# Shaping an antibody interface on a BrnT family toxin

One glutamate of this bacterial BrnT family toxin stands out because the antibody engages its backbone: it lies in a β-strand and pairs directly with a light-chain loop. The binder is an Fv, and residues are numbered sequentially along each chain. All structures and changes in binding described here are computed, not measured.

Target: MNNKNKFEWDENKRQSNIDKHGIDFEDAIQIFEDRMRVEAPSSQKGEERYITFGVVNEVVLAVVYTNRNNVKRIISARVAHENERRIYYFQE

Starting design: VH: EVQLVQSGAEVKKPGESLRISCKGSGYTFTDYYIEWVRQMPGKGLEWMGDIDFDDSKTNYSPSFQGHVTISADKSISTAYLQWSSLKASDTAMYYCARGDIEEGYISEYWGQGTLVTVSS VL: DIVMTQTPLSLPVTPGEPASISCKSSQSLTKSPRQLSALTWYLQKPGQSPQLLIYWGSIRASGVPDRFSGSGSGTDFTLKISRVEAEDVGVYYCQNDSNSTATFGQGTKLEIK

Predicted starting complex, target first:
């Protein structure tokens, strides 16, 4: 299996995310290998979206995604805020 | 700083049309939602629906589906709530709120409200 | 639809004393052990727009004093104010954010007695 079968994104959004946050979705998807990641539901109605907090390359990221036909569609990726890093590290 | 400024109070008669607005300002890319919330006089909050500013996709509460129209004009960062034919029961305060996609859509910013009075 | 039930509906409090507001949902707002709850608290002060207090069950919004705390999971949630101040007067709403429609609780009116 390769990442193309598990993940997708809009290429224009991938590029704008690099421009804004310095994070490539191709790297951000490593967050889903973090077994200690913490998810929160998004309040988007009509489509189930999630924000997940986990470590990629020793940095806690926040990744917004939705599920489409068993594929995770990545919407945004950024460095987690301090309160979000606290959620990740103090989850017990 | 993100601000939401809503259009001014309206006094209307039953059967008239109305469009109210919610204009955003401050630093933003286009990745956010605007939602509308009704508060009838002396009552609690009711979610009406929302619009994604990226693709203009709307979602409506079943209670409001077909009764109002939510729309947006991205070029001026403005969302709209519209009635084709007002009823006296539409008398209420209407709030808009903004949730950024990158922050998980949590409605952090609220407009000041628009009072709509519909009376014969 | 998920029904959100708040108790009490009216809460008179002496300044400096603690306050506690319960919010119960008809369905779980926590879908897995590693998921935060889709539960949000708002305060509407007299004559003002709602303001965000707590999201994901327990996370304080920016600028919210630490005397406010949220807790709970599943169907049972609590907002606590450790020491009520006069500026805390208003109506508190919980909201479900977990599915295709949002629902608010009925509100709890906090008053200074």
């Amino acid at each position: 299996m390769n990442n193309k079968n598990k993940f997708e994104w809009d290429e224009n959004k991938r590029q704008s995310n690099i421009d804004k946050h310095g994070i490539d979705f191709e790297d951000a998807i490593q967050i889903f290998e973090d077994r200690m990641r913490v998810e929160a539901p998004s309040s988007q109605k009509g489509e189930e979206r999630y924000i997940t907090f986990g470590v990629v390359n020793e940095v806690v990221l926040a990744v917004v995604y939705t599920n489409r036909n068993n594929v995770k569609r990545i919407i945004s990726a950024r460095v987690a805020h301090e309160n979000e890093r606290r959620i990740y590290y103090f989850q017990e | 700083e993100v601000q939401l400024v809503q259009s001014g109070a309206e006094v209307k008669k039953p059967g008239e049309s109305l469009r109210i607005s919610c204009k955003g300002s401050g630093y933003t890319f286009t990745d956010y939602y605007i939602e509308w919330v009704r508060q009838m006089p002396g009552k609690g909050l009711e979610w009406m629906g929302d619009i994604d500013f990226d693709d203009s996709k709307t979602n409506y509460s079943p209670s409001f589906q077909g009764h109002v129209t939510i729309s947006a004009d991205k070029s001026i960062s403005t969302a709209y709530l519209q009635w084709s034919s007002l009823k006296a029961s539409d008398t209420a305060m209407y709030y808009c709120a903004r949730g950024d996609i990158e922050e998980g859509y949590i409605s952090e910013y609220w407009g000041q409200g628009t009072l709509v009075t519909v009376s014969s | 639809d998920i029904v959100m039930t708040q108790t009490p509906l009216s809460l008179p409090v002496t300044p400096g004393e603690p306050a506690s507001i319960s919010c119960k949902s008809s369905q779980s707002l926590t879908k897995s052990p590693r998921q935060l709850s889709a539960l949000t608290w708002y305060l509407q002060k007299p004559g003002q727009s709602p303001q965000l207090l707590i999201y994901w069950g327990s996370i304080r919004a920016s600028g919210v004093p630490d005397r406010f705390s949220g807790s709970g999971s599943g169907t049972d949630f609590t907002l606590k104010i450790s020491r009520v101040e006069a500026e805390d007067v208003g109506v508190y709403y919980c909201q479900n954010d977990s599915n295709s429609t949002a629902t608010f609780g009925q509100g709890t009116k906090l008053e200074i007695k």

That glutamate is the target's Glu39, paired with light-chain Arg34 and Leu36. Light-chain Trp56 rests on the toxin's neighbouring Ala40, Ile51 and Phe53, while heavy-chain Glu102 and Glu103 form salt bridges with its Lys20 and Arg78. Each variant is built on, and compared with, the best design so far.

## The heavy-chain rim and its neighbours

Heavy-chain F29Q is predicted to be neutral. The phenylalanine only grazes the target's Lys20, and glutamine finds no lasting partner, so little seems to be at stake. The starting design stays.

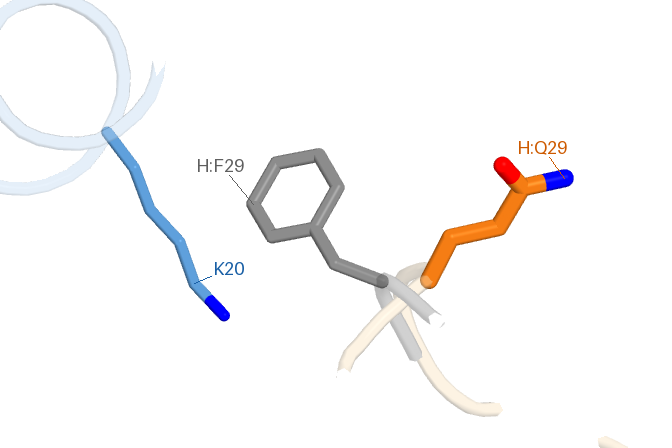
Heavy-chain F29Q near Lys20, with the old side chain in gray, the new one in orange and the target in blue. These views use one predicted model apiece and draw its polar contacts as dashes; the text goes by what most predictions agree on, which may be fewer bonds.

Heavy-chain F29P and Y33S, together with light-chain Y55W, rank lower. The heavy-chain positions lose faint contacts with the target's Lys20 and Gln44, and the tryptophan just brushes its Glu84. Proline may strain the loop, but the contacts single out no cause.

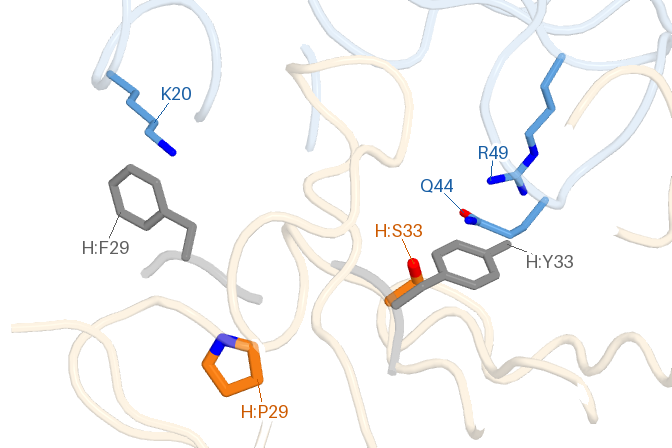
Heavy-chain Y33S and F29P with the target's Lys20, Gln44 and Arg49.

With heavy-chain I106A and light-chain S37T and D97Q, the modelled interaction gets much weaker. Light-chain Asp97 lies against the target's Ser43, whereas glutamine only skims that loop, and the other two new residues make no stable contact. The salt bridges to the toxin's Lys20 and Arg78 also disappear, which may account for much of the loss.

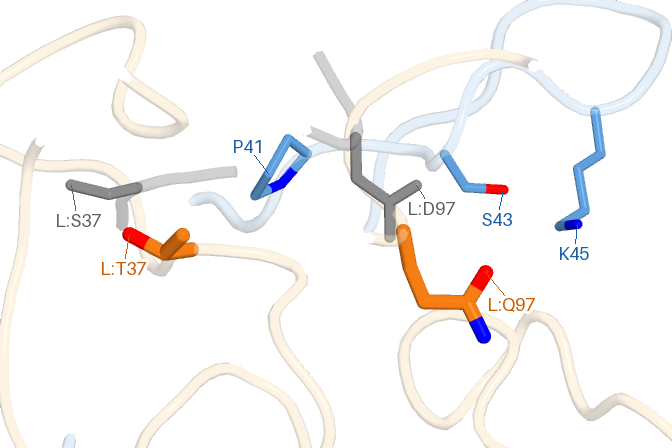
Light-chain D97Q and S37T with the target's Pro41, Ser43 and Lys45.

Heavy-chain Y33F leaves the ranking essentially unchanged and is not kept. Removing the hydroxyl costs only a marginal contact with the target's Gln44, suggesting that this group contributes little.

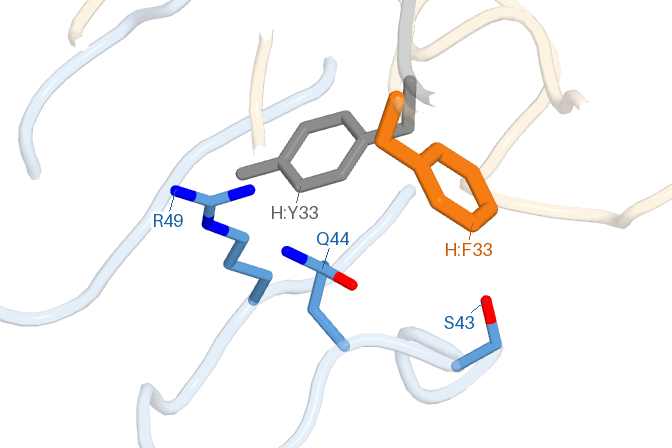
Heavy-chain Y33F beside the target's Ser43, Gln44 and Arg49.

## The CDR3 loops and the strand beside them

Heavy-chain Y105F with light-chain N99F is predicted to be beneficial, and both are carried forward. Heavy-chain Phe105 gives up the tyrosine's hydrogen bond to the target's Arg49 and its contact with Gln44, but still lies against Ser42 and Arg49 and now reaches the nonpolar Val64. Light-chain Phe99 makes a backbone hydrogen bond with the toxin's Ser43, where asparagine only grazed the loop. Better nonpolar packing may help, though the two replacements cannot be separated.

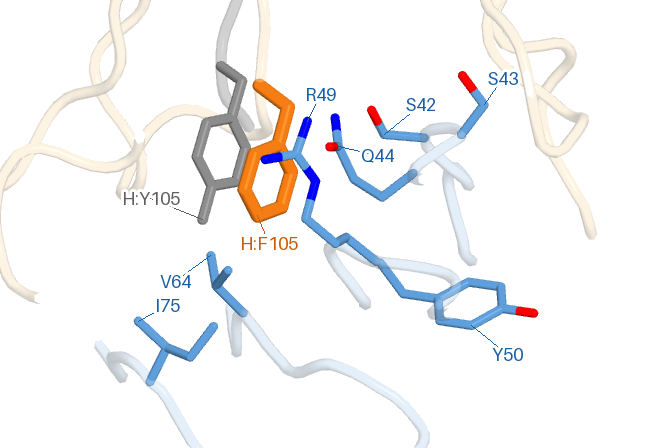
Heavy-chain Y105F among target residues including Ser42, Gln44, Arg49 and Val64.

The variant combining heavy-chain K57N and G104F with light-chain S100Y ranks far lower. Asparagine cannot keep the salt bridge from heavy-chain Lys57 to the target's Glu47, and neither new aromatic ring finds a partner. The antibody shifts position, perhaps to accommodate the added bulk.

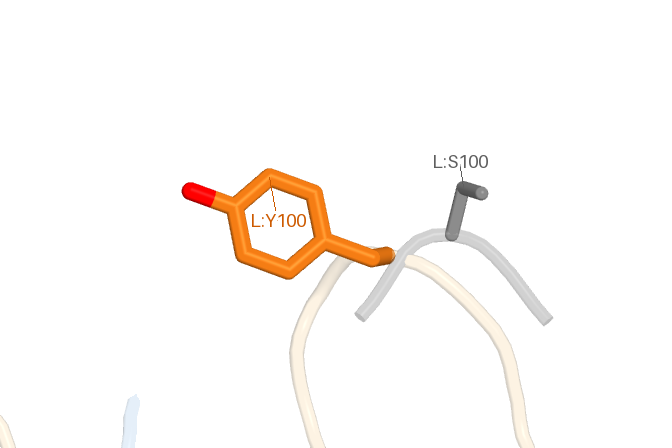
Light-chain S100Y, with the old binder overlaid on the new pose and no target residue near enough to draw.

Light-chain L36D is predicted to be strongly deleterious. The leucine sits against the target's Val38, Ala40 and Ile87, a nonpolar patch where burying a carboxylate should be costly. The model cannot place this variant reliably, so its contacts are unknown and the explanation is tentative.

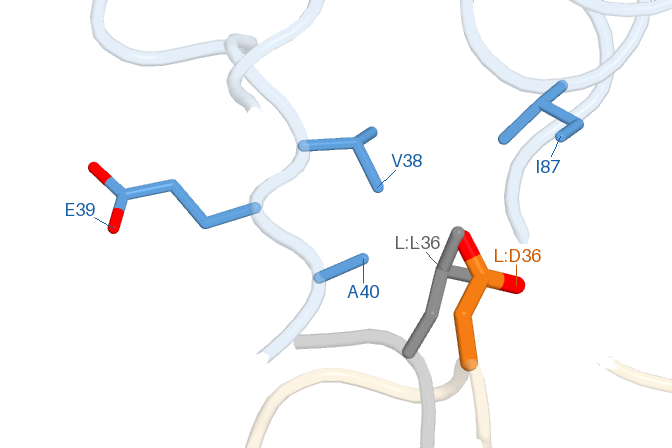
Light-chain L36D with the target's Val38, Glu39, Ala40 and Ile87.

Heavy-chain G104I weakens the modelled interaction. Glycine lies just within reach of the target's Ile51, and isoleucine adds only glancing contacts with Arg78 and Glu84. The pose moves, and heavy-chain Glu102 loses its hydrogen bond to the toxin's His21. Both bulky residues tried here accompany a shift, so the loop may need glycine's small size or flexibility.

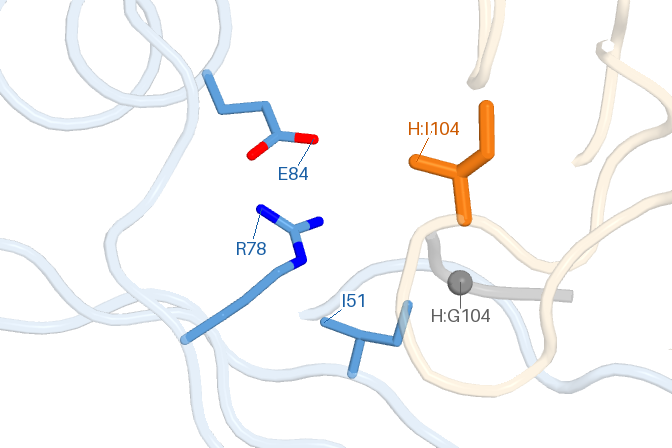
Heavy-chain G104I near the target's Ile51, Arg78 and Glu84.

Heavy-chain Y33Q and I106D with light-chain D97Y rank higher, and all three join the best design so far. The heavy-chain positions previously had no stable contacts. Now Gln33 lies against the target's Gln44 and hydrogen-bonds to the backbone of Lys45, while heavy-chain Asp106 meets the toxin's Ser43 through packing and a backbone hydrogen bond. Light-chain Tyr97 trades the aspartate's hydrogen bonds with the target's Ser42 and Ser43 for one to the Pro41 backbone, and covers all three residues.

The pose shifts, and salt bridges to the target's Lys13 and Glu47 are lost. A closer fit around the target loop plausibly outweighs them, although no single replacement can be credited.

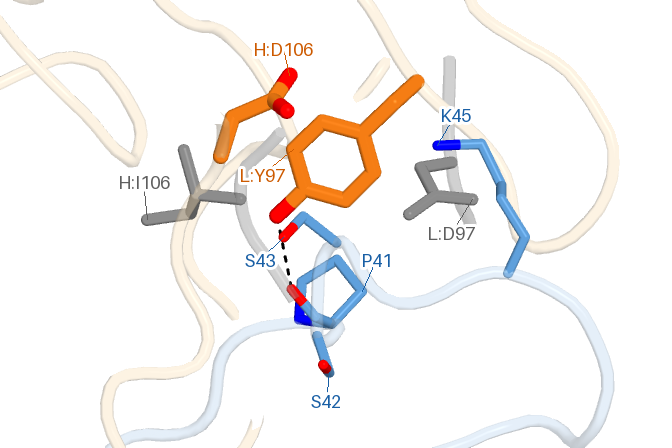
Light-chain D97Y and heavy-chain I106D with the target's Pro41, Ser42, Ser43 and Lys45.

## The flanks of the target loop and the helix

Light-chain Y55H with A102D makes the modelled interaction much weaker. In the current pose, light-chain Tyr55 packs against and hydrogen-bonds to the target's Glu84, and the shorter histidine does neither. The aspartate turns a faint contact with the toxin's Lys45 into a salt bridge, but heavy-chain Gln33 loses its hold on that loop. The new charge pair apparently cannot repay these losses.

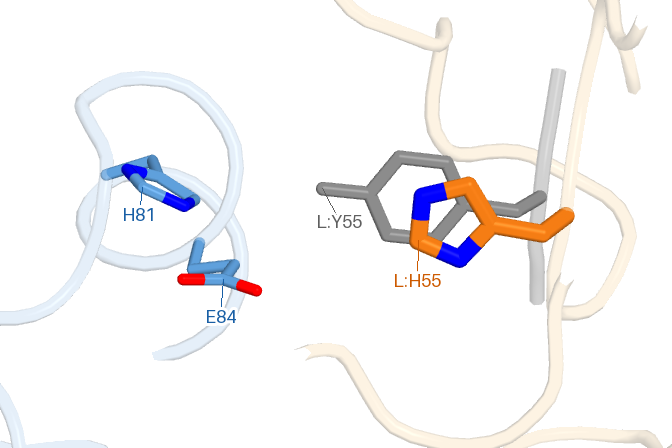
Light-chain Y55H near the target's His81 and Glu84.

Heavy-chain Y32H and E102Q with light-chain F99W rank much lower. By now light-chain Phe99 lies against the target's Pro41, Glu48, Arg49 and Tyr50 and pairs with the backbone of Gly46. Tryptophan preserves these contacts and adds others, while histidine loses only a slight touch on the toxin's Gln44. Heavy-chain Gln102 keeps the hydrogen bonds to the target's His21 and Arg78 but, being uncharged, loses the Lys20 salt bridge. That is a plausible cause, though it is not tested alone.

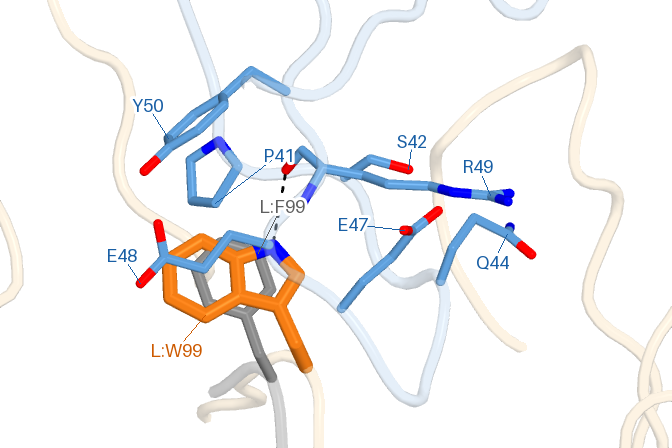
Light-chain F99W among target residues including Pro41, Glu47, Glu48, Arg49 and Tyr50.

Heavy-chain D54E is predicted to be beneficial and is retained. Neither acid makes a lasting contact with the target in this pose, so the contacts do not explain the gain.

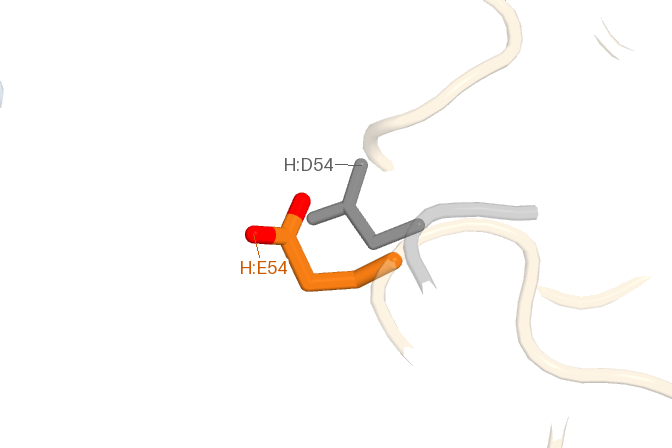
Heavy-chain D54E, with no target residue close enough to show.

Light-chain I59M ranks lower. Isoleucine rests on the target's helix at Asn83, Glu84 and Ile87, whereas methionine misses Glu84. Heavy-chain Gln33 also lets go of the target loop. A compact, branched side chain may seat the antibody better than a flexible one.

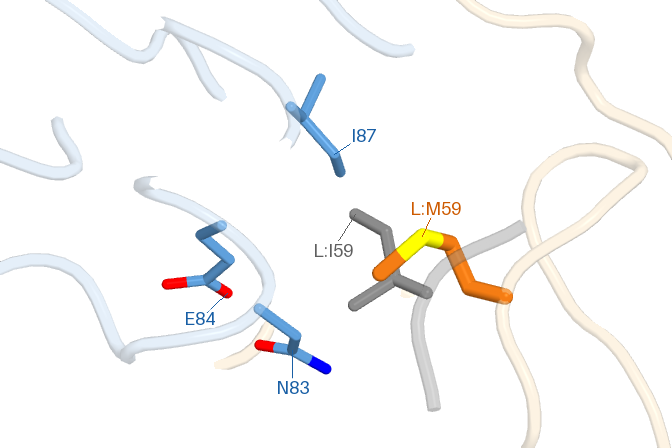
Light-chain I59M against the target's Asn83, Glu84 and Ile87.

With light-chain L36V, predicted binding weakens sharply. Valine keeps the backbone pairing with the target's Glu39 and the packing on Ala40 and Ile87, but no longer reaches Val38. Some heavy-chain contacts with the target loop also go. Taken with the aspartate variant, this suggests that the position needs both nonpolar character and leucine's length.

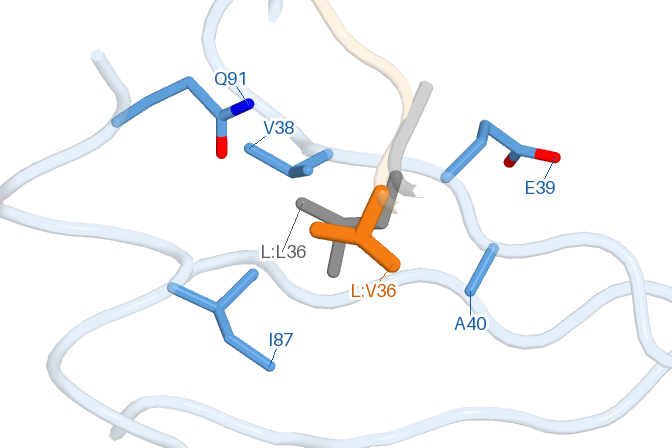
Light-chain L36V with target residues including Val38, Glu39, Ala40 and Ile87.

## Around the target's Gln44 and Lys45

Heavy-chain D100E with light-chain S98A is predicted to be highly deleterious. The original residues only brush the target's Gln44 and Lys45, and their replacements do no more. Heavy-chain Gln33 and Ile101 both leave the toxin's Gln44, despite new salt bridges elsewhere. The replaced residues may help shape the binding loops, which their own contacts would not reveal.

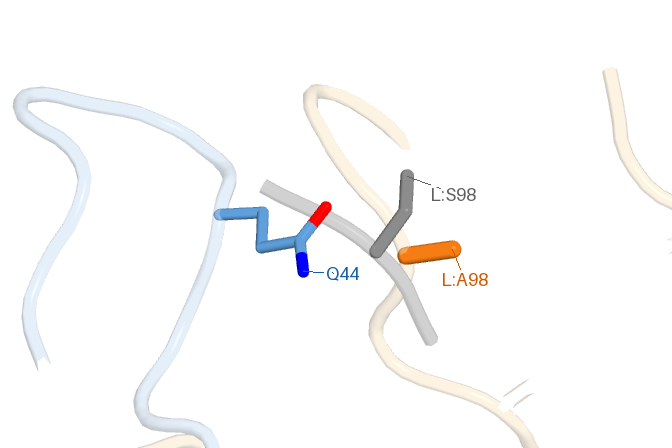
Light-chain S98A beside the target's Gln44.

Light-chain F99T ranks far lower. Threonine loses the ring's packing on the target's Pro41, Glu48, Arg49 and Tyr50, along with the backbone bond to Gly46, and merely grazes Lys45. Heavy-chain Gly104 also loses its backbone pairing with the toxin's Ser43. This single replacement supports the idea that a large ring here holds the target loop in place.

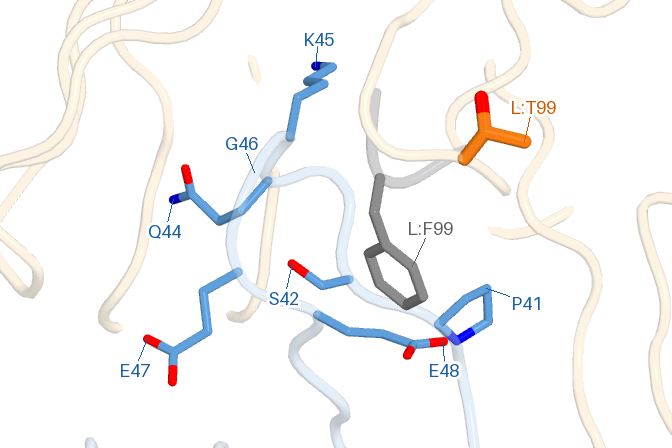
Light-chain F99T along the target's Pro41, Ser42 and Gln44 through Glu48.

Combining heavy-chain N59Q with light-chain T101D greatly weakens the modelled interaction. Glutamine lies against the target's Lys45 as asparagine does, but the aspartate loses threonine's light touch on that lysine and forms no salt bridge. Backbone hydrogen bonds from heavy-chain Gln33 to the toxin's Lys45 and from heavy-chain Glu103 to its Arg78 vanish, suggesting a wider disturbance.

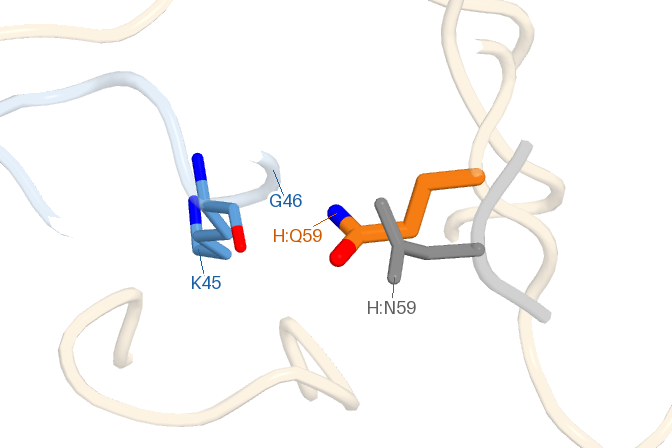
Heavy-chain N59Q near the target's Lys45 and Gly46.

Light-chain T101K is predicted to be strongly deleterious. Like threonine, lysine makes only slight contact with the target's Lys45, and heavy-chain Gln33 again loses its hydrogen bond there. Repulsion is possible, but the aspartate variant also fares badly, so threonine's role in shaping the loop may matter more than charge.

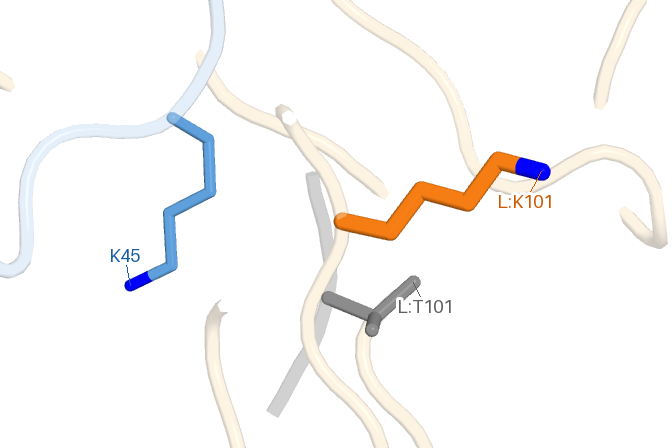
Light-chain T101K beside the target's Lys45.

## The interface as a whole

The best design overall carries heavy-chain Y33Q, D54E, Y105F and I106D with light-chain D97Y and N99F. It ranks far higher than the starting design, and its interface is predicted with confidence.

Final design: VH: EVQLVQSGAEVKKPGESLRISCKGSGYTFTDYQIEWVRQMPGKGLEWMGDIDFEDSKTNYSPSFQGHVTISADKSISTAYLQWSSLKASDTAMYYCARGDIEEGFDSEYWGQGTLVTVSS VL: DIVMTQTPLSLPVTPGEPASISCKSSQSLTKSPRQLSALTWYLQKPGQSPQLLIYWGSIRASGVPDRFSGSGSGTDFTLKISRVEAEDVGVYYCQNYSFSTATFGQGTKLEIK

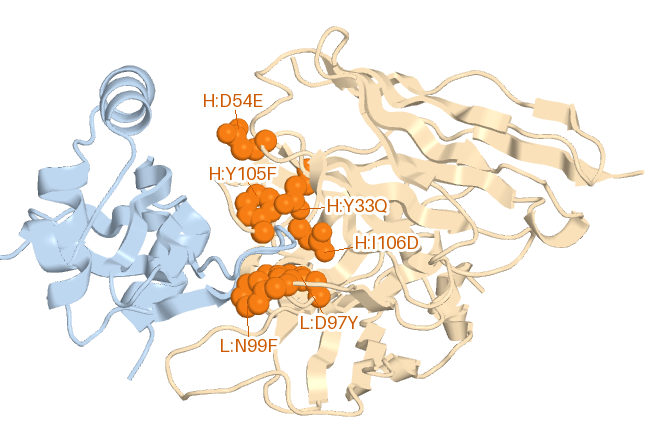
The final complex, with the target in pale blue, the binder in pale orange and side chains that differ from the start as orange spheres.

The predictions favor a binder that pairs with the backbone of the target's Glu39 and covers the nonpolar surface beside it. Leucine at light-chain 36 and isoleucine at light-chain 59 have the clearest support, with light-chain Trp56 and Tyr55 completing that face.

Around the target's Pro41 to Tyr50, they favor close packing and hydrogen bonds to the backbone. Phenylalanine at light-chain 99 is central, accompanied by light-chain Tyr97 and heavy-chain Gln33, Phe105 and Asp106, whose separate contributions remain unresolved. The acids at heavy-chain 102 and 103 suit the toxin's Lys20 and Arg78, and glutamate at heavy-chain 54 is preferred for reasons that are unclear.

The predictions argue against charge or a shorter side chain at light-chain 36, a small residue at light-chain 99, bulk at heavy-chain 104 and charge at light-chain 101. They also discourage chasing a salt bridge to the target's Lys45: every variant that gains one ranks lower, whereas the best design packs against that lysine and hydrogen-bonds to its backbone.